The starting design was a 66-residue minibinder that laid two helices against an archaeal CRM domain-containing protein.

Target sequence: MWETHAHSTEKRGEKMLTPKMKRRIKRELSAEKPTIWVGKEGAAPRIVNEVSRQLDKREMVKARILKSALKNEKAKDVASKIAQQTSSTLIDIRGHTFILYKRRKKKSEKSL

Starting binder sequence: NDNERIRTYENIIDIIEEILFRIRRELESEGVSDEDRRFYERLVRILRRIAEELDDAIEELEEQLQ

Modelled complex:
Amino acid sequence: MWETHAHSTEKRGEKMLTPKMKRRIKRELSAEKPTIWVGKEGAAPRIVNEVSRQLDKREMVKARILKSALKNEKAKDVASKIAQQTSSTLIDIRGHTFILYKRRKKKSEKSL
Amino acid sequence: NDNERIRTYENIIDIIEEILFRIRRELESEGVSDEDRRFYERLVRILRRIAEELDDAIEELEEQLQ
């Protein structure tokens, strides 16, 4: 959980996704149900749009790839296409599910 | 026949997910009563189950083809 730790770790304002952060994200989402199913259409606009919306709200999303979608494509290829189109990072692929992460916009860059 | 059935099931799954996305937006809005929220959440469970059953049926049909 985020606590009052930010005061002691003053960084250069730019943060990279470390292995420790990746493990935390995976643990946090391991029990959650996917909120998006990816069918045979793959990274279709409606899927990309919904992934982007959820990433904007929460910085992370867990998606499931339907079995029928895996007949023609590998799970990693499907997940990678969606990550690319949403400018997000593929954190984990496990079986038919994958987790994406995307930093939210920095408040200092949005001065309007 | 079986190819047409598979395509039909895929179309139904897509429609179900579009409905689920719309329900999700309703659940995120500030005007939802507790009673409506429980109704929407139950509807989500039912629709997810139907989509999963259709996906299973597609898999079975595809196994029969190969």

Every structure and binding outcome described here was predicted by computation, and none was measured.

On binder helix 1, D14 and E17 formed salt bridges with target R46, while F21 rested against target I47 and E50. Binder E17 and L20, joined by R48 from helix 2, gathered around target W37. Farther along helix 2, binder D55, D56 and E59 engaged target K67, and E62 lay against target K71.

## Mutant 1: E10D, E28K, D55N, E59F

The calculation strongly disfavored this set relative to the starting design, the first parent. In that parent, binder E10, E28, D55 and E59 all touched target lysines (K40, K57 or K67). The mutant could not be placed reliably, but removing negative charge beside a basic surface was a plausible cost.

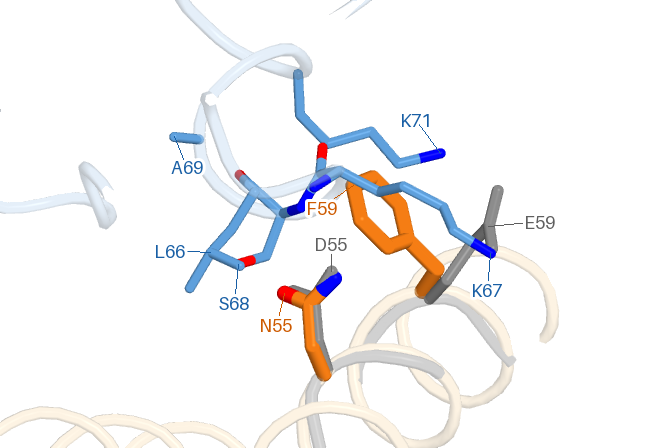
D55N and E59F, overlaid on the parent's pose near target L66, K67, S68 and K71, with old side chains gray, new ones orange and target residues blue. In every panel, a dashed line is a polar contact in that particular model; only those that persist from model to model count as bonds in the text.

## Mutant 2: I58V

Predicted binding was greatly reduced by I58V alone. Binder I58, on helix 2, had no persistent target contact, and trimming one methyl group left the complex uncertain. The contacts did not explain this loss.

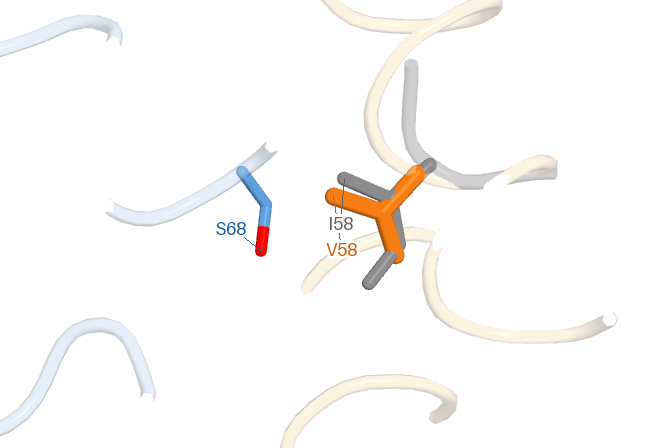
I58V, overlaid on the parent's pose beside target S68.

## Mutant 3: D14Q, E18Q, F21Y, R25Q

These helix 1 mutations were heavily disfavored. Neutral glutamines could not reproduce the salt bridges from binder D14 to target R46 and from binder R25 to target E50. Tyrosine also added a hydroxyl to a ring that had lain against target I47. Either change might have hurt, though no dependable binding geometry emerged.

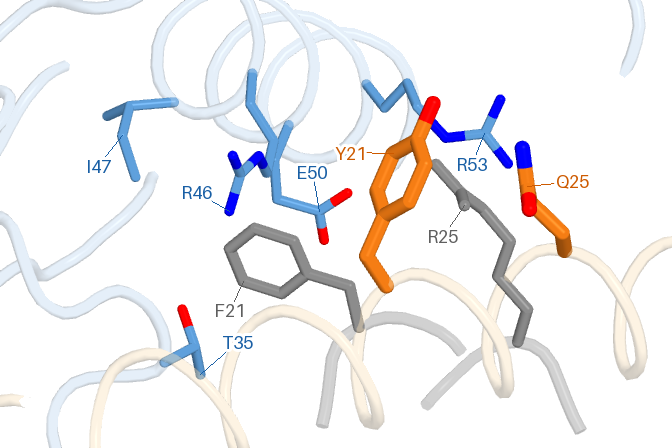
F21Y and R25Q with target R46, I47, E50 and R53.

## Mutant 4: D14H, F21N, R24N, I58T

This combination reduced predicted binding. Binder D14 had paired with target R46, F21 had covered target I47 and E50, and R24 had reached target T35 and Q54. The new contacts were unresolved, but short, polar asparagines were unlikely to cover the same surface.

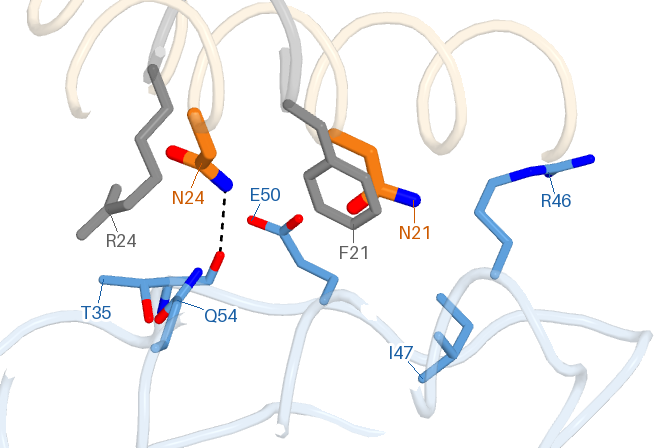
F21N and R24N with target T35, I47, E50 and Q54.

## Mutant 5: R25Y, R48Y, D55E, I58L

The calculation disfavored these mutations by a wide margin and gave no trustworthy pose. Binder R48 had leaned on target W37, and D55 had hydrogen-bonded to the backbone of target K67. Such bonds demand precise distances, so the longer glutamate may have fitted poorly despite keeping the charge.

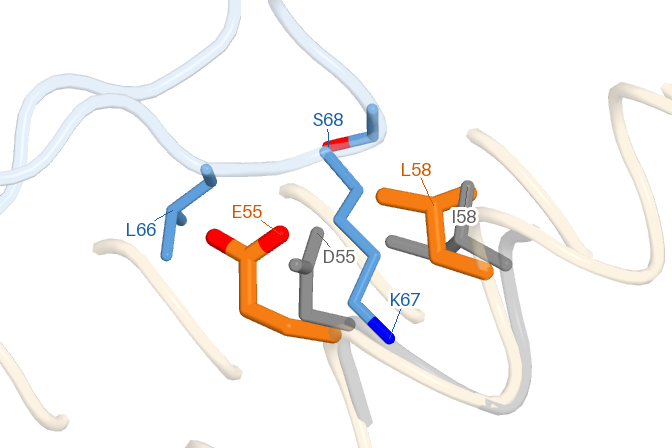
D55E and I58L, overlaid on the parent's pose near target L66, K67 and S68.

## Mutant 6: E17D, E28H, R48H, D55N

With this set, predicted binding was sharply reduced. Binder E17 had linked the backbone of target W37 to the side chain of target R46, a span that aspartate may have been too short to cover. The other mutations also altered contact residues, and without a reliable complex their effects could not be separated.

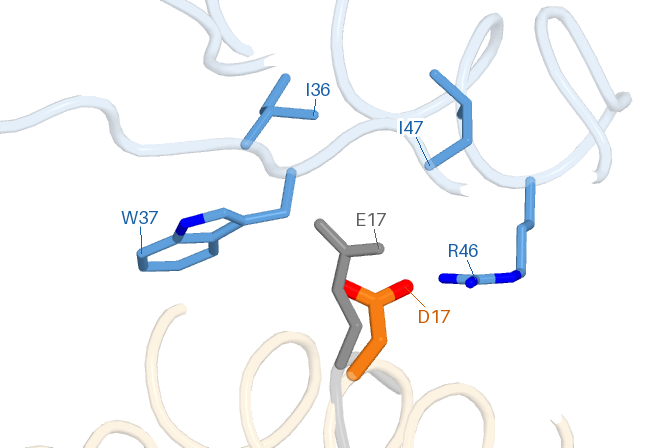
E17D, overlaid on the parent's pose near target I36, W37, R46 and I47.

## Mutant 7: E62Q

Predicted binding was greatly improved by E62Q, and this mutant became the parent. Near the end of binder helix 2, Q62 lay against target K71 just as the glutamate had. Elsewhere, binder D14 added packing against target R46. The gain belonged to this single exchange of an acid for its amide, although the contacts did not show why losing a negative charge beside a lysine helped.

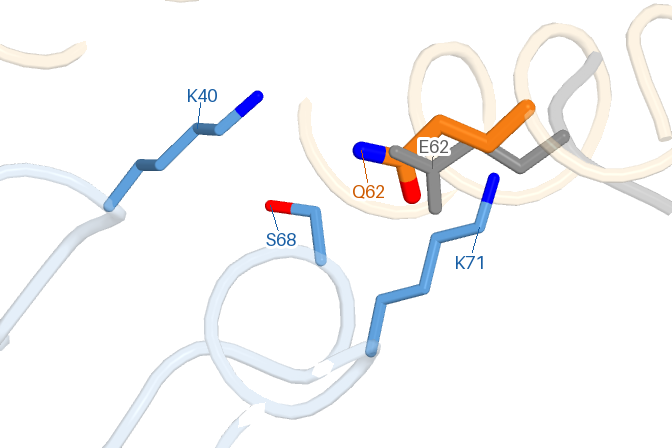
E62Q with target K40, S68 and K71.

## Mutant 8: D14S, F21M, R24P, E59Q

Against the new parent, this set was strongly disfavored. It removed the binder charges that had paired D14 with target R46 and E59 with target K67, along with the ring at position 21. Proline, lacking a backbone amide hydrogen, may also have disrupted helix 1. The mutant's placement remained uncertain.

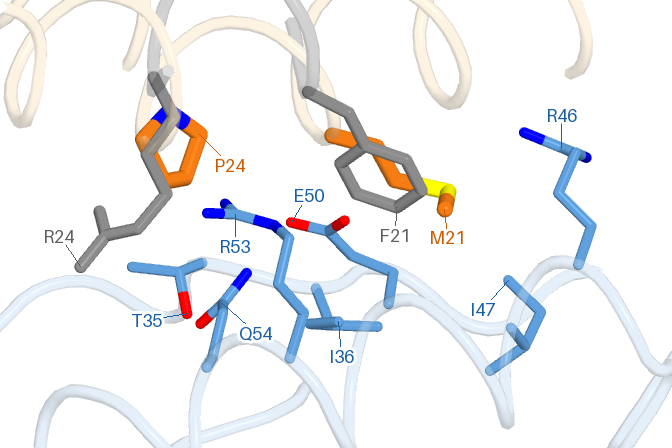
F21M and R24P with target T35, I36, E50, R53 and Q54.

## Mutant 9: I13V, F21I, R25M, L47K

These mutations left predicted binding much reduced, with no well-defined complex. Binder I13 had touched target L66, F21 had met target I36 and E50, and R25 had paired with that same E50. Smaller side chains at 13 and 21 probably offered less packing, and methionine could not form a salt bridge.

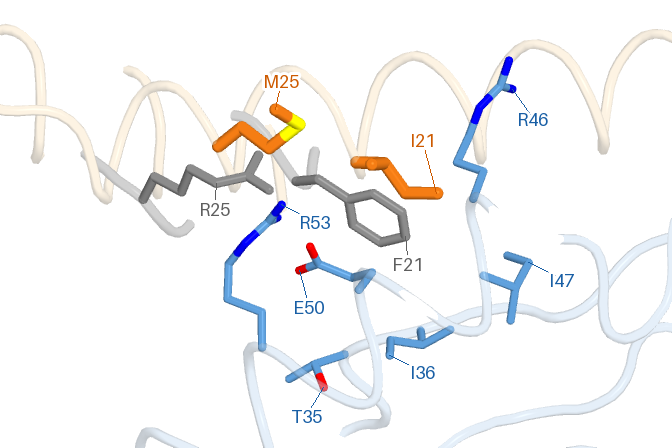
F21I and R25M with target I36, I47, E50 and R53.

## Mutant 10: L20H, R25K, E28D, E59V

The calculation strongly favored this set, and all four mutations were carried forward. Binder H20 kept leucine's contact with target W37 and added target T35, while K25 preserved the salt bridge to target E50. Binder E28 had paired with target R53; D28 paired with both R53 and R58 and met target K57 through packing and a backbone hydrogen bond. Binder V59 gave up the salt bridge to target K67 but nestled against K67 and S68.

Around target W37, binder L47 gained contact as E17 lost it. The richer network at binder D28 was an attractive explanation, but no mutant isolated it.

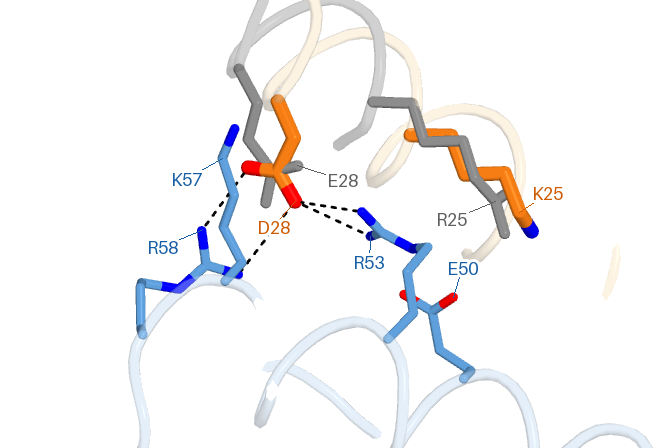
E28D and R25K with target E50, R53, K57 and R58.

## Mutant 11: K25Y

Predicted binding was essentially unchanged by K25Y, so the parent stayed. Binder Y25 still rested on target R53 but lost the salt bridge to target E50, and binder E10 lost its bridge to target K40. Relief of the repulsion between the lysine and target R53 may have offset these losses.

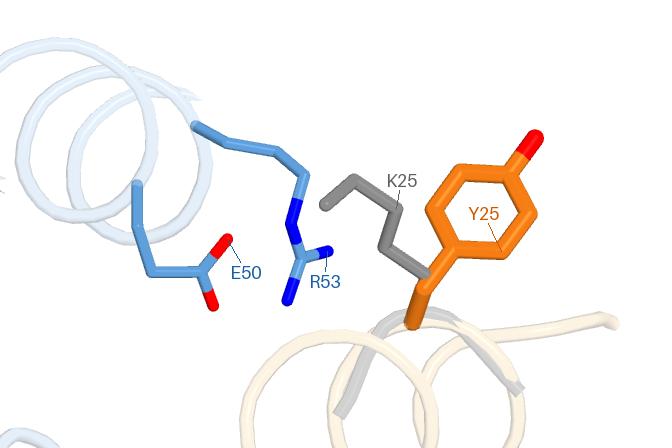
K25Y with target E50 and R53.

## Mutant 12: E10H, D55P, I58V, V59Y

This combination was strongly disfavored and could not be positioned with confidence. In the parent, binder D55 hydrogen-bonded to the backbone of target K67 and S68 and to the S68 side chain. Proline could not supply those bonds and might have bent helix 2. E10H also removed the acid paired with target K40.

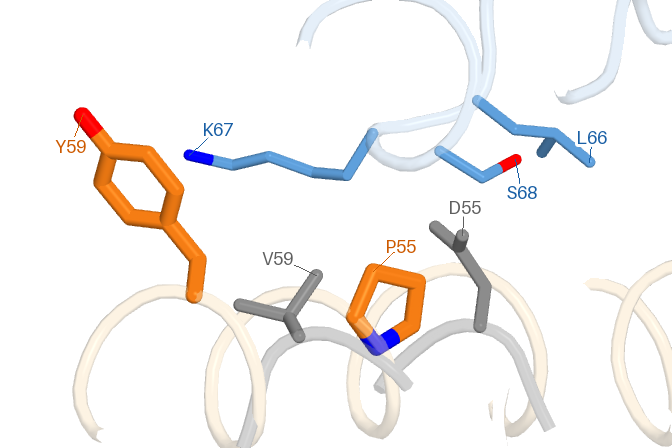
D55P and V59Y with target L66, K67 and S68.

## Mutant 13: D14K, E17M, V44L, I58T

A large reduction in predicted binding followed these mutations. Binder K14 paired with target E41 instead of R46. Binder M17 settled on target W37, giving up glutamate's bonds to target G39 and R46. Binder positions 44 and 47 lost contact with W37, and T58 only grazed target S68. Binder E18 picked up a salt bridge to target R46, apparently too little to compensate.

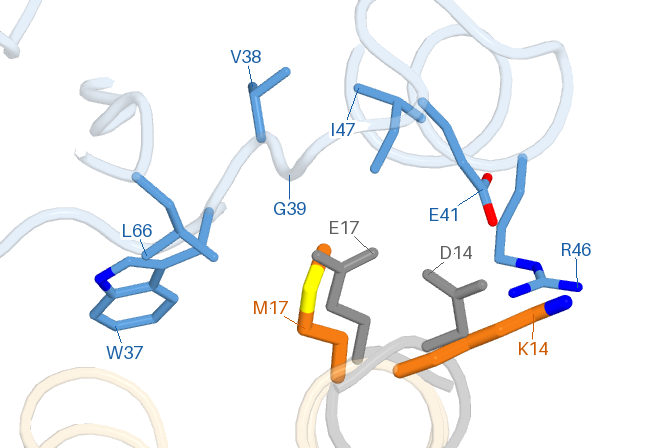
E17M and D14K with target W37, G39, E41 and R46.

## Mutant 14: I50R

The calculation was about neutral toward I50R, which was not kept. Neither side chain at this helix 2 position made lasting contact with the target, probably why so large a chemical change was tolerated.

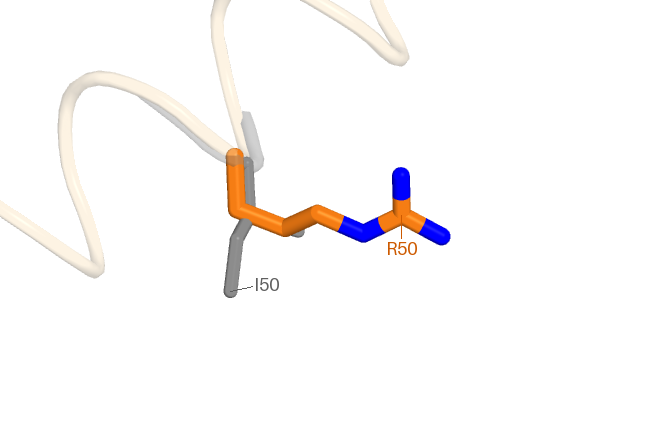
I50R, with no target residue near enough to be drawn.

## Mutant 15: E4R, E17I, F21H, V32I

Together these mutations improved predicted binding, giving a new parent. Binder I17 traded glutamate's bonds to target G39 and R46 for packing against target W37 and R46. Binder H21 retained phenylalanine's contacts with target R46, I47 and E50, though not I36. Binder I16 newly touched target W37, and R48 reached target K33, while R4 and I32 stayed outside the interface.

Better nonpolar cover for the tryptophan may have helped. Unlike mutant 13, which also put a nonpolar residue at 17, this one kept binder D14 and V44.

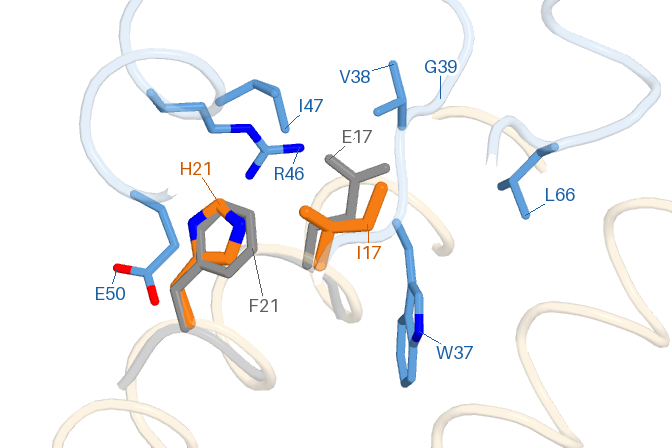
E17I and F21H with target W37, G39, R46, I47 and E50.

## Mutant 16: E18D, R24A, D28G, I58S

Predicted binding was greatly reduced by this set. Binder D18 still paired with target R46, but A24 only brushed target T35, and S58 lost target S68. Binder G28 kept the backbone hydrogen bond to target K57 while forfeiting the salt bridges to target R53 and R58. Binder I13, I16 and H21 also lost packing, although A51 gained some on target W37. The shorter side chains seemed to have loosened the interface broadly.

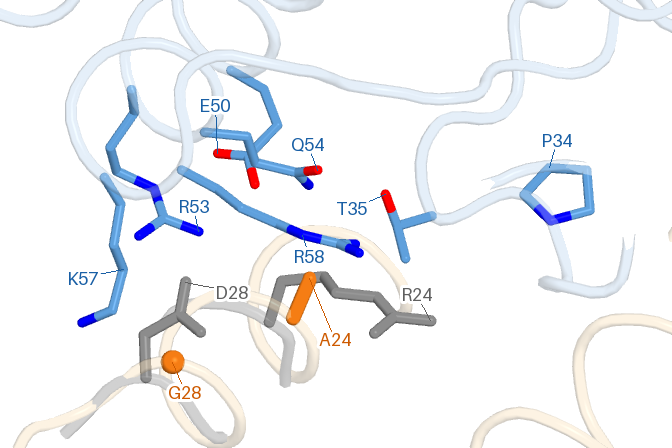
R24A and D28G with target T35, R53, Q54, K57 and R58.

## What the target wanted

The best design was mutant 15, strongly favored by the calculation over the start and confidently placed on the target. It carried E4R, E17I, L20H, F21H, R25K, E28D, V32I, E59V and E62Q.

Final binder sequence: NDNRRIRTYENIIDIIIEIHHRIRKELDSEGISDEDRRFYERLVRILRRIAEELDDAIVELQEQLQ

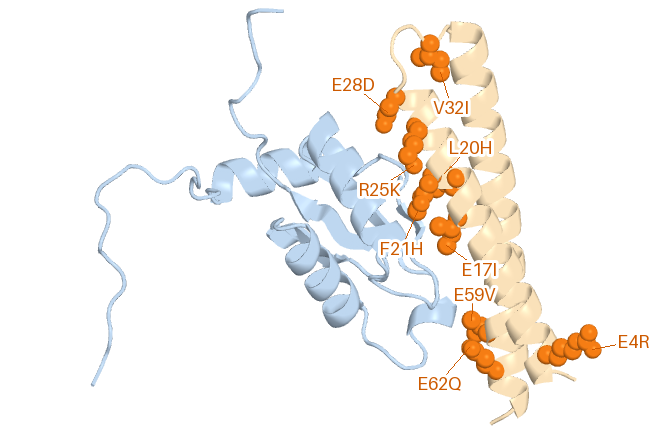
The final complex, with the target pale blue, the binder pale orange and side chains that differ from the start as orange spheres.

The predictions favored a binder that enclosed target W37 with mostly nonpolar surface, supplied by I16, I17, H20, V44, L47 and R48, and that placed a ring at position 21 against target I47 and E50. They also favored well-placed binder acids: D14 and E18 for target R46, D28 for target R53 and R58, and D55 for the backbone of target K67 and S68. Most of these preferences were inferred from grouped mutations.

A basic neighbor did not always call for an acid. Neutral Q62 was much preferred beside target K71, and V59 was accommodated beside target K67. Binder position 25 tolerated tyrosine, and position 50 tolerated arginine. The predictions argued against shortening binder I58 and, with less certainty, against replacing D14 or D55, stripping the side chains at 24 and 28, or putting proline in either helix.